A loop phenylalanine, lying just past a strand and near a helix rich in nonpolar side chains, marks the site examined here on a HIT domain-containing protein from Pseudomonas. The binder is an antibody Fv.

Target sequence: MFALDSRLQQDTLPVGDFPLCRLVLMNDAQYPWFILVPRRDEISELFQLDTDDQQQLWQETTALAEMLKDTFGADKMNVATLGNMVSQLHMHVIVRRCGFHADSDTHSTHIRTV

Starting design: VH: QVQLVQSGAEVKKPGSSVKVSCKASGGIFSNFIISWVRQAPGQGLEWMGWIFIKLGLVNYAQKFQGRVIITADESSNTAYMELNSLKSEDTAVYYCAKLGYTEGKPSFLSYGYGFDIWGQGTMVTVSS VL: DIVLTQTPLSLPVSLGDQASISCRSSQSLVDILGNTVLHWYLQKPGQSPKLLIYKVSDRASGVPDRFSGSGSGTDFTLKISRVEAEDLGVYFCSQGVQSSSITFGAGTKLELK

A model of the two together, with the target as the first chain:
Amino acid sequence: MFALDSRLQQDTLPVGDFPLCRLVLMNDAQYPWFILVPRRDEISELFQLDTDDQQQLWQETTALAEMLKDTFGADKMNVATLGNMVSQLHMHVIVRRCGFHADSDTHSTHIRTV
Amino acid sequence: QVQLVQSGAEVKKPGSSVKVSCKASGGIFSNFIISWVRQAPGQGLEWMGWIFIKLGLVNYAQKFQGRVIITADESSNTAYMELNSLKSEDTAVYYCAKLGYTEGKPSFLSYGYGFDIWGQGTMVTVSS
Amino acid sequence: DIVLTQTPLSLPVSLGDQASISCRSSQSLVDILGNTVLHWYLQKPGQSPKLLIYKVSDRASGVPDRFSGSGSGTDFTLKISRVEAEDLGVYFCSQGVQSSSITFGAGTKLELK
Repeated sequence: MFALDSRLQQDTLPVGDFPLCRLVLMNDAQYPWFILVPRRDEISELFQLDTDDQQQLWQETTALAEMLKDTFGADKMNVATLGNMVSQLHMHVIVRRCGFHADSDTHSTHIRTV
Repeated sequence: QVQLVQSGAEVKKPGSSVKVSCKASGGIFSNFIISWVRQAPGQGLEWMGWIFIKLGLVNYAQKFQGRVIITADESSNTAYMELNSLKSEDTAVYYCAKLGYTEGKPSFLSYGYGFDIWGQGTMVTVSS
Repeated sequence: DIVLTQTPLSLPVSLGDQASISCRSSQSLVDILGNTVLHWYLQKPGQSPKLLIYKVSDRASGVPDRFSGSGSGTDFTLKISRVEAEDLGVYFCSQGVQSSSITFGAGTKLELK
């Protein structure tokens, strides 16, 4: 039976279920921070998913990232899997914009190279 | 003009299941977020869950988790709500409703425009 | 869960009266996108609910300007400046600040005295 890791459950709000992944949203993050968790038991690494599930995870990840980029007007979407504290496989999908509090220091809503 | 037309009234026995259909016309069905809301006789409105059809993304109200299945068939522009293990307290009118949006872009993160189009309702009666 | 409390539950009026309906939430209704997701629906006898006001104060298409919504934080109000016969029915407030938890108030029946 699939169960969300207790630390993920404590630190997130539920959003919904894709065909493969549970979608959750990090509490109190300074920017929109979403997490996809494949609903498969005893999976901690990408290579432990079978080929069809790896494809499905990628499809759900990229579809989510595109929708979030449009929804939030993001400059960048960051996608990563990191397992430092939680071993259950989870994909981070993070909305990045030049910070809105950066009006005092730069026009962070447009691209500048130095 | 978006319209939602639901299947007809049903009478069910306790312990059985019901599957209500909601056929959409107008608009782009895959962009719809369809919710199901019920109303017991003389009572208020109770949200059951939604589906964002394009993504296959579903969300169920905690009360109905494990008993409700919301699906959609893009080929027929039809959403479905199946409620299992029926009890007499499940006697209600069941509505489908479309989440509103401006400029054709729905947000599954926000109830920000409310339910702008509702189906006519389907009476489900659960009796011995 | 966010609880919406409507008052009054029944509001008898004469045609032409001003009517005022209150909706109080147990917590803030500002969602992740910055919208205050408090909406009003009207359900006439034998009909489906219809969206009346969304995001506190925005009128849905075709809704007359005698309807107005206001409020902030946890306290919200729907006002009808001059009640007409087609305004009779049950008014529900609704919130959806979290996508997994859409709730409705118990309703306020606007009826002739």

All structures and effects on binding are computed, and are best read as plausible estimates rather than measurements. Numbering is sequential along each chain shown. Binder residues are marked VH or VL, and the baseline is the best design so far.

At the start, CDR-H2 follows target V15 to F18. VH L55 and VH L57 share target F18, VH V58 and VH N59 hydrogen-bond to the target backbone, and VH F52 rests on target M67. VH F108, VH L109, VL I32 and VL L33 cover a largely hydrophobic surface that includes target L23, L25, F34 and F72.

## Mutant 1

Once VH F52->R + L55->M + G56->N + S107->R are in the sequence, predicted affinity is much lower. VH R52 only grazes target M67, which the phenylalanine packed against. VH M55 keeps target F18 and adds A63 and M67, while VH N56 reaches target P19. These gains may be outweighed by placing VH R52 and VH R107, both charged, beside the nonpolar methionine.

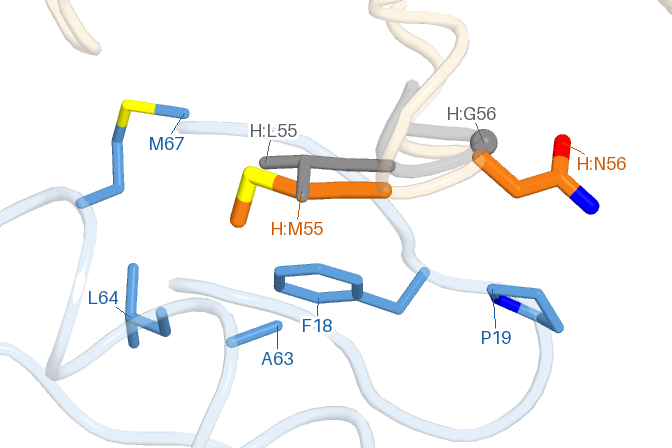
VH L55->M + G56->N beside target F18, P19, A63, L64 and M67, with old side chains gray, new ones orange and target residues blue. Each close-up shows one of several predicted models, with close polar atoms joined by dashes; the text follows the consensus of the predictions, so the two can differ.

## Mutant 2

Provided VH I28->T + G112->E are present, the binder's hold on the target is predicted to stay about the same. Neither position makes a lasting target contact before or after, which probably explains why added polarity and charge are tolerated. Neither substitution is kept.

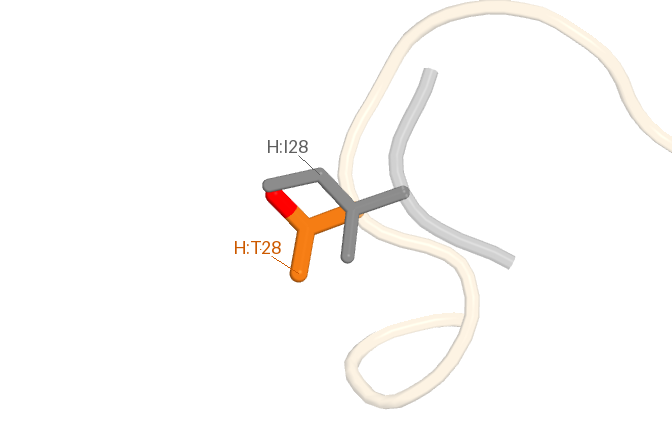
VH I28->T, with no target residue near enough to draw.

## Mutant 3

In the computational screen, VH L57->F + N59->L is predicted to weaken binding. VH F57 retains the leucine's contacts with target G16, D17, F18 and L23 and adds V15. VH L59 lies against target V15 and G16 but cannot make the asparagine's hydrogen bond to the V15 backbone. Extra nonpolar contact may be poor compensation for leaving a backbone polar group without its partner.

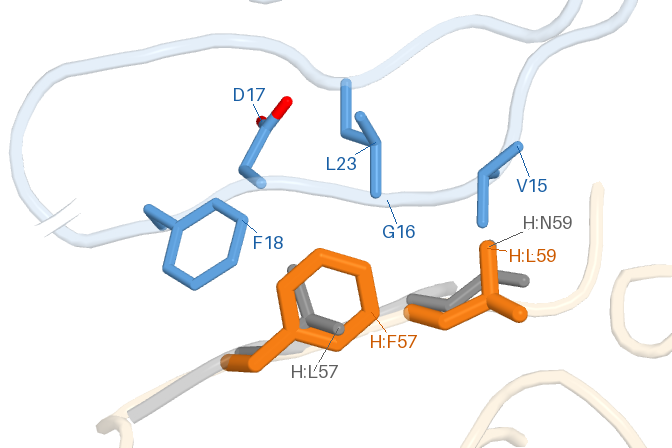
VH L57->F + N59->L beside target V15, G16, D17, F18 and L23.

## Mutant 4

VH L55->F + VL I32->E in the binder is expected to lower affinity greatly. In the baseline, VH L55 meets target F18, and VL I32 meets target L25 and F72. The mutant cannot be placed reliably, so its contacts are unknown. A carboxylate facing hydrophobic residues and a bulkier ring beside target F18 are both plausible liabilities.

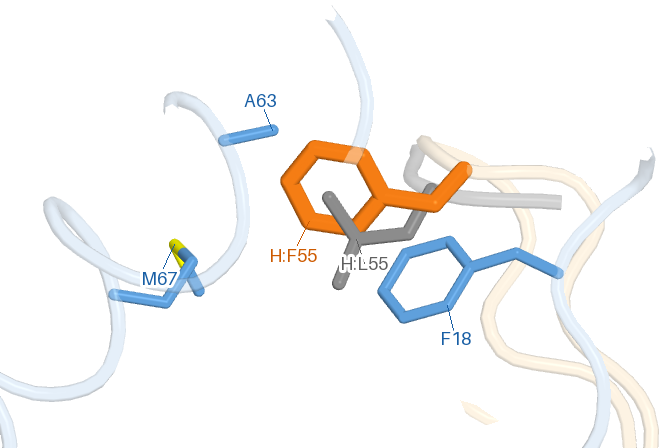
VH L55->F, overlaid on the baseline pose, with target F18, A63 and M67.

## Mutant 5

The predicted affinity of the VH F108->W + VL S100->R mutant, set against the baseline, comes out far behind. VH F108 sits on target V15, L23 and L64, whereas the tryptophan lies on M67 and L68 and hydrogen-bonds to T71, suggesting that it does not fit the original seat. VL R100 improves on the serine's faint contact with target P14 but approaches target R22, where like charges may repel.

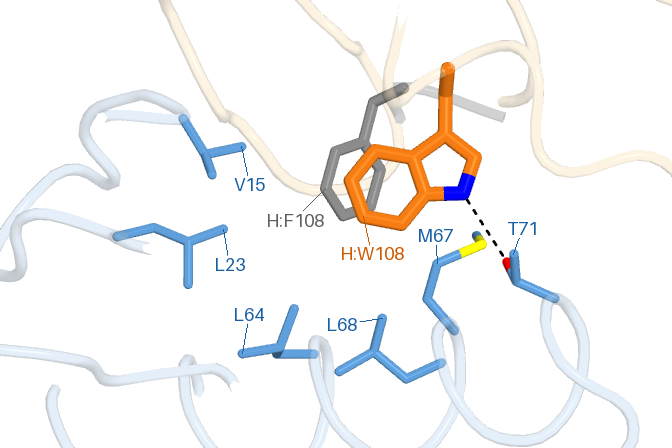
VH F108->W among target V15, L23, L64, M67, L68 and T71.

## Mutant 6

It seems from the prediction that the VH L57->D + VL S99->F mutant binds much less strongly than the baseline. No dependable binding geometry emerges. Aspartate would put a charge where leucine covers target F18 and L23, and phenylalanine would add bulk where serine skims target P14 and V15. Either could be responsible.

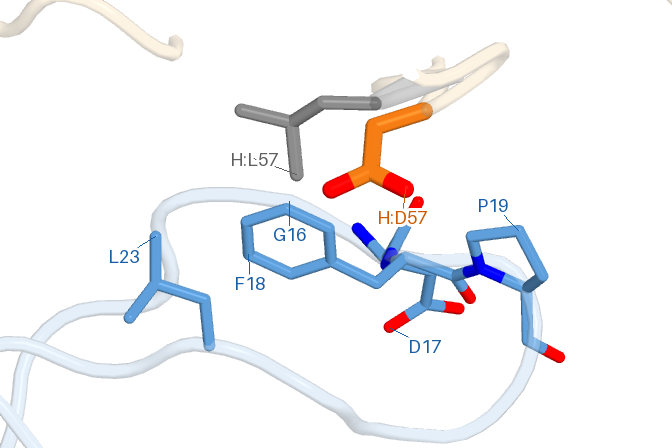
VH L57->D, overlaid on the baseline pose, with target G16, D17, F18, P19 and L23.

## Mutant 7

Once VH L57->Y + VL L33->V are in the sequence, modelled affinity is far lower. The complex is too uncertain to assign contacts. Tyrosine may be too large or polar for the leucine's place against target G16 to F18, while the shorter valine may fall short of target T71 and F72.

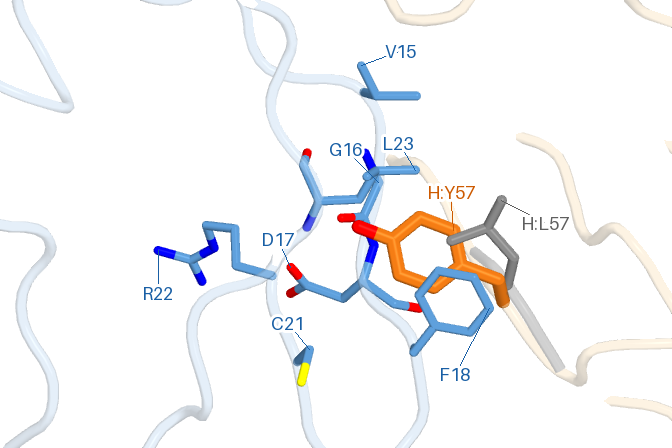
VH L57->Y, overlaid on the baseline pose, with target V15 to F18 and C21 to L23.

## Mutant 8

Provided VH G56->R + V58->T are present, the binder's hold is predicted to tighten. VH G56 only brushes target D17 to P19, but arginine packs against P19, plausibly through the aliphatic part of its side chain. VH T58 keeps the main-chain hydrogen bond with target D17 and adds a bond to that residue's backbone. Both substitutions enter the baseline.

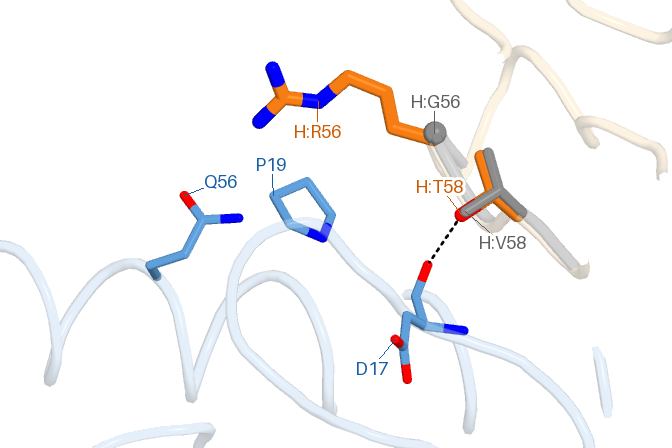
VH G56->R + V58->T beside target D17, P19 and Q56.

## Mutant 9

In the computational screen, VH L55->E + VH T58->L + VH S107->F + VL Q98->R is predicted to weaken binding sharply. The new contacts cannot be read with confidence. VH L55, now against target F18 and A63, gives way to a charge that is probably costly to bury, and VH L58 lacks the threonine hydroxyl. VH S107 and VL Q98 make only marginal contacts in the baseline.

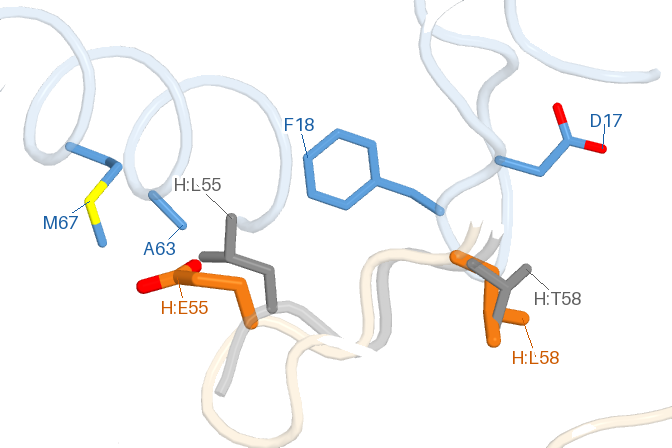
VH L55->E + T58->L, overlaid on the baseline pose, with target D17, F18, A63 and M67.

## Mutant 10

VH L55->N + VL L33->H in the binder is expected to reduce affinity severely. VH N55 still meets target F18 and trades A63 for M67. VL H33 scarcely reaches target T71 and F72, which the leucine covered, and VH F108 loses target L23. Polar side chains appear to be poor replacements for leucine on this surface, although their effects cannot be separated.

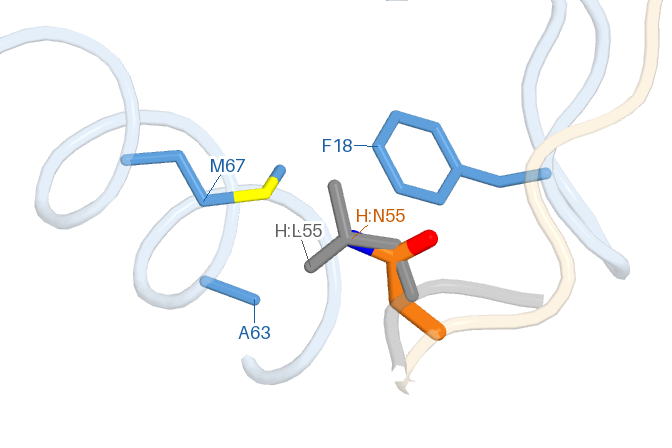
VH L55->N beside target F18, A63 and M67.

## Mutant 11

The computed affinity of the VH F52->I + VH L109->W + VL Q98->F + VL S99->L mutant comes out behind the baseline. VH I52 lets go of target M67, and VH W109 shifts from target F34 and F72 to D70 and T71. Formerly peripheral positions move in, with VL F98 on target F34, T71 and F72 and VL L99 on V15 and F34. VH F108 loses target V15 and L23, so the added bulk seems to displace existing packing.

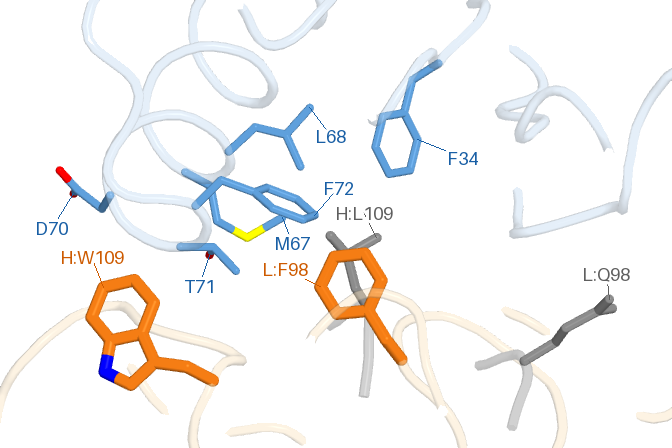
VH L109->W + VL Q98->F, with the baseline overlaid on the new pose, near target F34, D70, T71 and F72.

## Mutant 12

It seems that the VH T58->V + VL D58->N mutant, as modelled, binds about as strongly as the baseline. Valine gives up the extra hydrogen bond to target D17 but packs against it and keeps the main-chain bond. VL position 58 stays clear of the target. The threonine hydroxyl thus looks dispensable, which points tentatively to VH R56 for the gain in mutant 8. The baseline keeps VH T58.

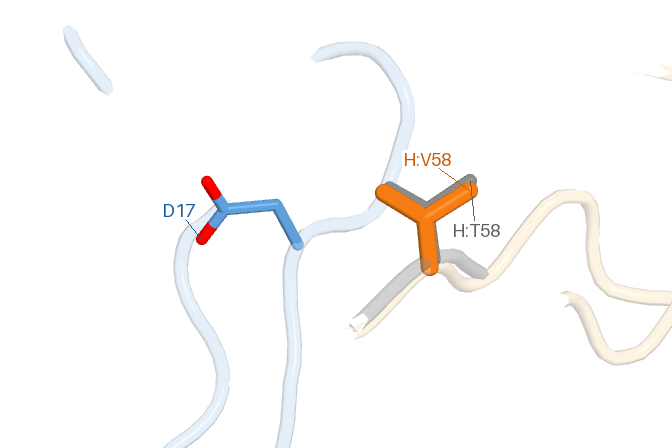
VH T58->V beside target D17.

## Mutant 13

Once VH L55->V + R56->Q + K105->N + L109->I are in the sequence, affinity is predicted to be much lower. VH V55 keeps target F18 and exchanges A63 for M67, VH Q56 keeps target P19, and VH I109 keeps target F34 and F72. VH N105 brushes target D70, where the baseline lysine has no stable contact. These modest changes do not explain so large a loss.

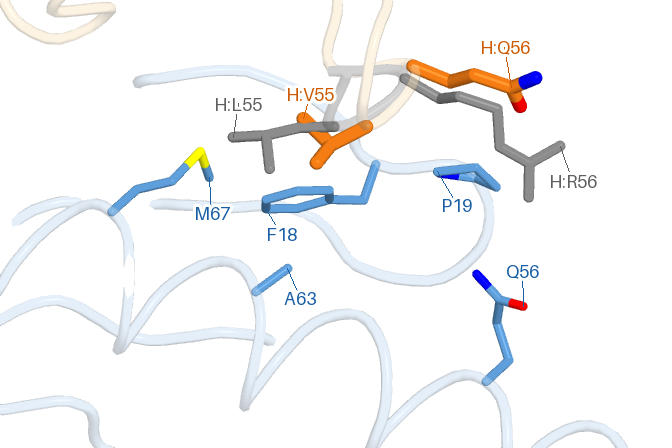
VH L55->V + R56->Q beside target F18, P19, Q56, A63 and M67.

## Mutant 14

Provided VH F52->P + VH L55->F + VH L57->I + VL S100->Y are present, the binder's hold is expected to loosen greatly. No trustworthy arrangement of the complex is found. The VH substitutions reshape the side chains covering target F18, L23, A63 and M67, and proline may also distort CDR-H2. The tyrosine would add bulk near target P14.

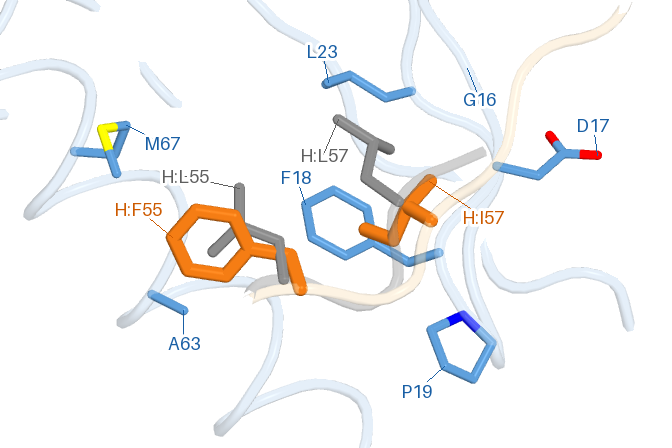
VH L55->F + L57->I, overlaid on the baseline pose, with target G16 to P19, L23, A63 and M67.

## Mutant 15

In the computational screen, VH T58->I + VH Y111->W + VL L33->I + VL S99->A is predicted to strengthen binding. VL A99 settles against target V15, which serine only skimmed. VH I58 retains just the main-chain bond to target D17, and VL I33 keeps target F72 but not T71. VH position 111 has no persistent contact in either form. A small nonpolar group may suit target V15, but no substitution can be credited alone. All four join the baseline.

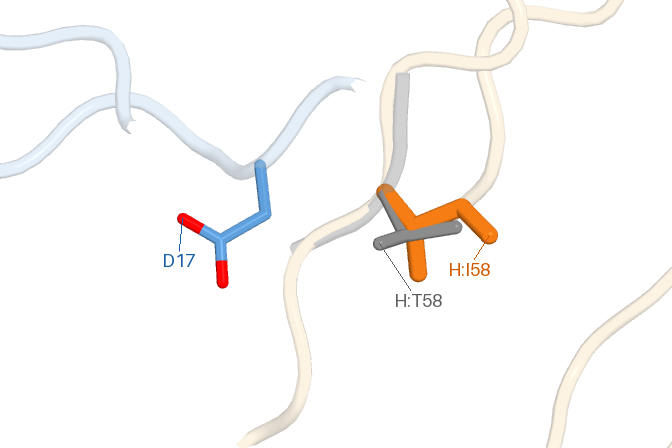
VH T58->I beside target D17.

## Mutant 16

VH F52->D + L57->V in the binder is expected to lower affinity. VH D52 loses target M67, and VH V57 holds target G16 and F18 but no longer D17 or L23. Elsewhere, VH L55, VH L109 and VL A99 lose target F18, F72 and V15, respectively. New contacts from VH L109 to target M67 and from VL S100 to the target P14 backbone apparently do not offset the thinner packing.

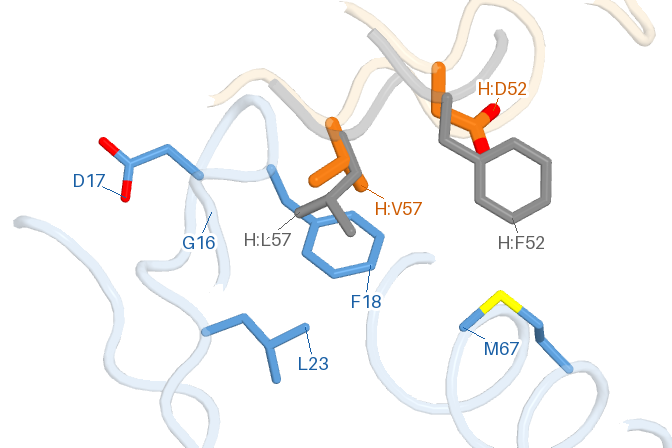
VH F52->D + L57->V beside target G16, D17, F18, L23 and M67.

## Final design and site preferences

Mutant 15 is the best design overall, with a confidently modelled interface and better predicted binding than the start. It carries VH G56->R + V58->I + Y111->W and VL L33->I + S99->A.

Final design: VH: QVQLVQSGAEVKKPGSSVKVSCKASGGIFSNFIISWVRQAPGQGLEWMGWIFIKLRLINYAQKFQGRVIITADESSNTAYMELNSLKSEDTAVYYCAKLGYTEGKPSFLSWGYGFDIWGQGTMVTVSS VL: DIVLTQTPLSLPVSLGDQASISCRSSQSLVDIIGNTVLHWYLQKPGQSPKLLIYKVSDRASGVPDRFSGSGSGTDFTLKISRVEAEDLGVYFCSQGVQASSITFGAGTKLELK

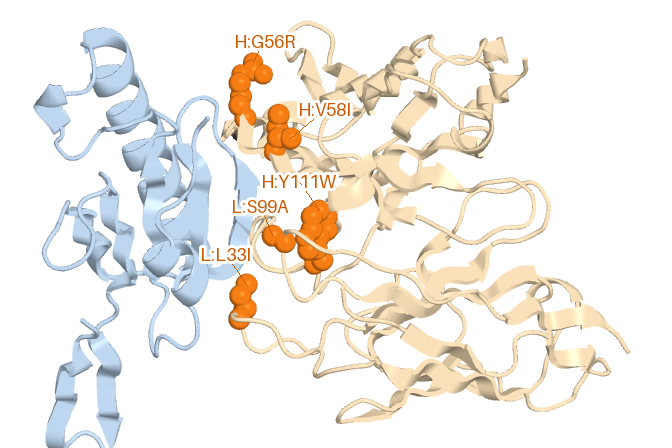
The final complex, with the target pale blue, the binder pale orange and side chains that differ from the start as orange spheres.

The predictions favor a binder that hydrogen-bonds to the backbone of the target's V15 to D17 strand and covers the neighboring surface with closely sized hydrophobic side chains. Because substitutions come in groups, each positional preference is an inference.

In CDR-H2, they favor leucines at VH 55 and VH 57 around target F18, phenylalanine at VH 52 on target M67, arginine at VH 56 on target P19, and asparagine at VH 59 for the target V15 backbone. VH 58 bonds through its main chain and accepts valine, threonine or isoleucine, all beta-branched. Elsewhere, they favor VH F108 on target V15 and L23, VH L109 on target F34 and F72, aliphatic residues at VL 32 and VL 33 for target L25 and F72, and a small residue at VL 99.

Designs fare worse in the predictions when they put charged or polar groups at the hydrophobic positions, resize the CDR-H2 leucines, enlarge VH F108 or VH L109 to tryptophan, or bring positive charge near target R22.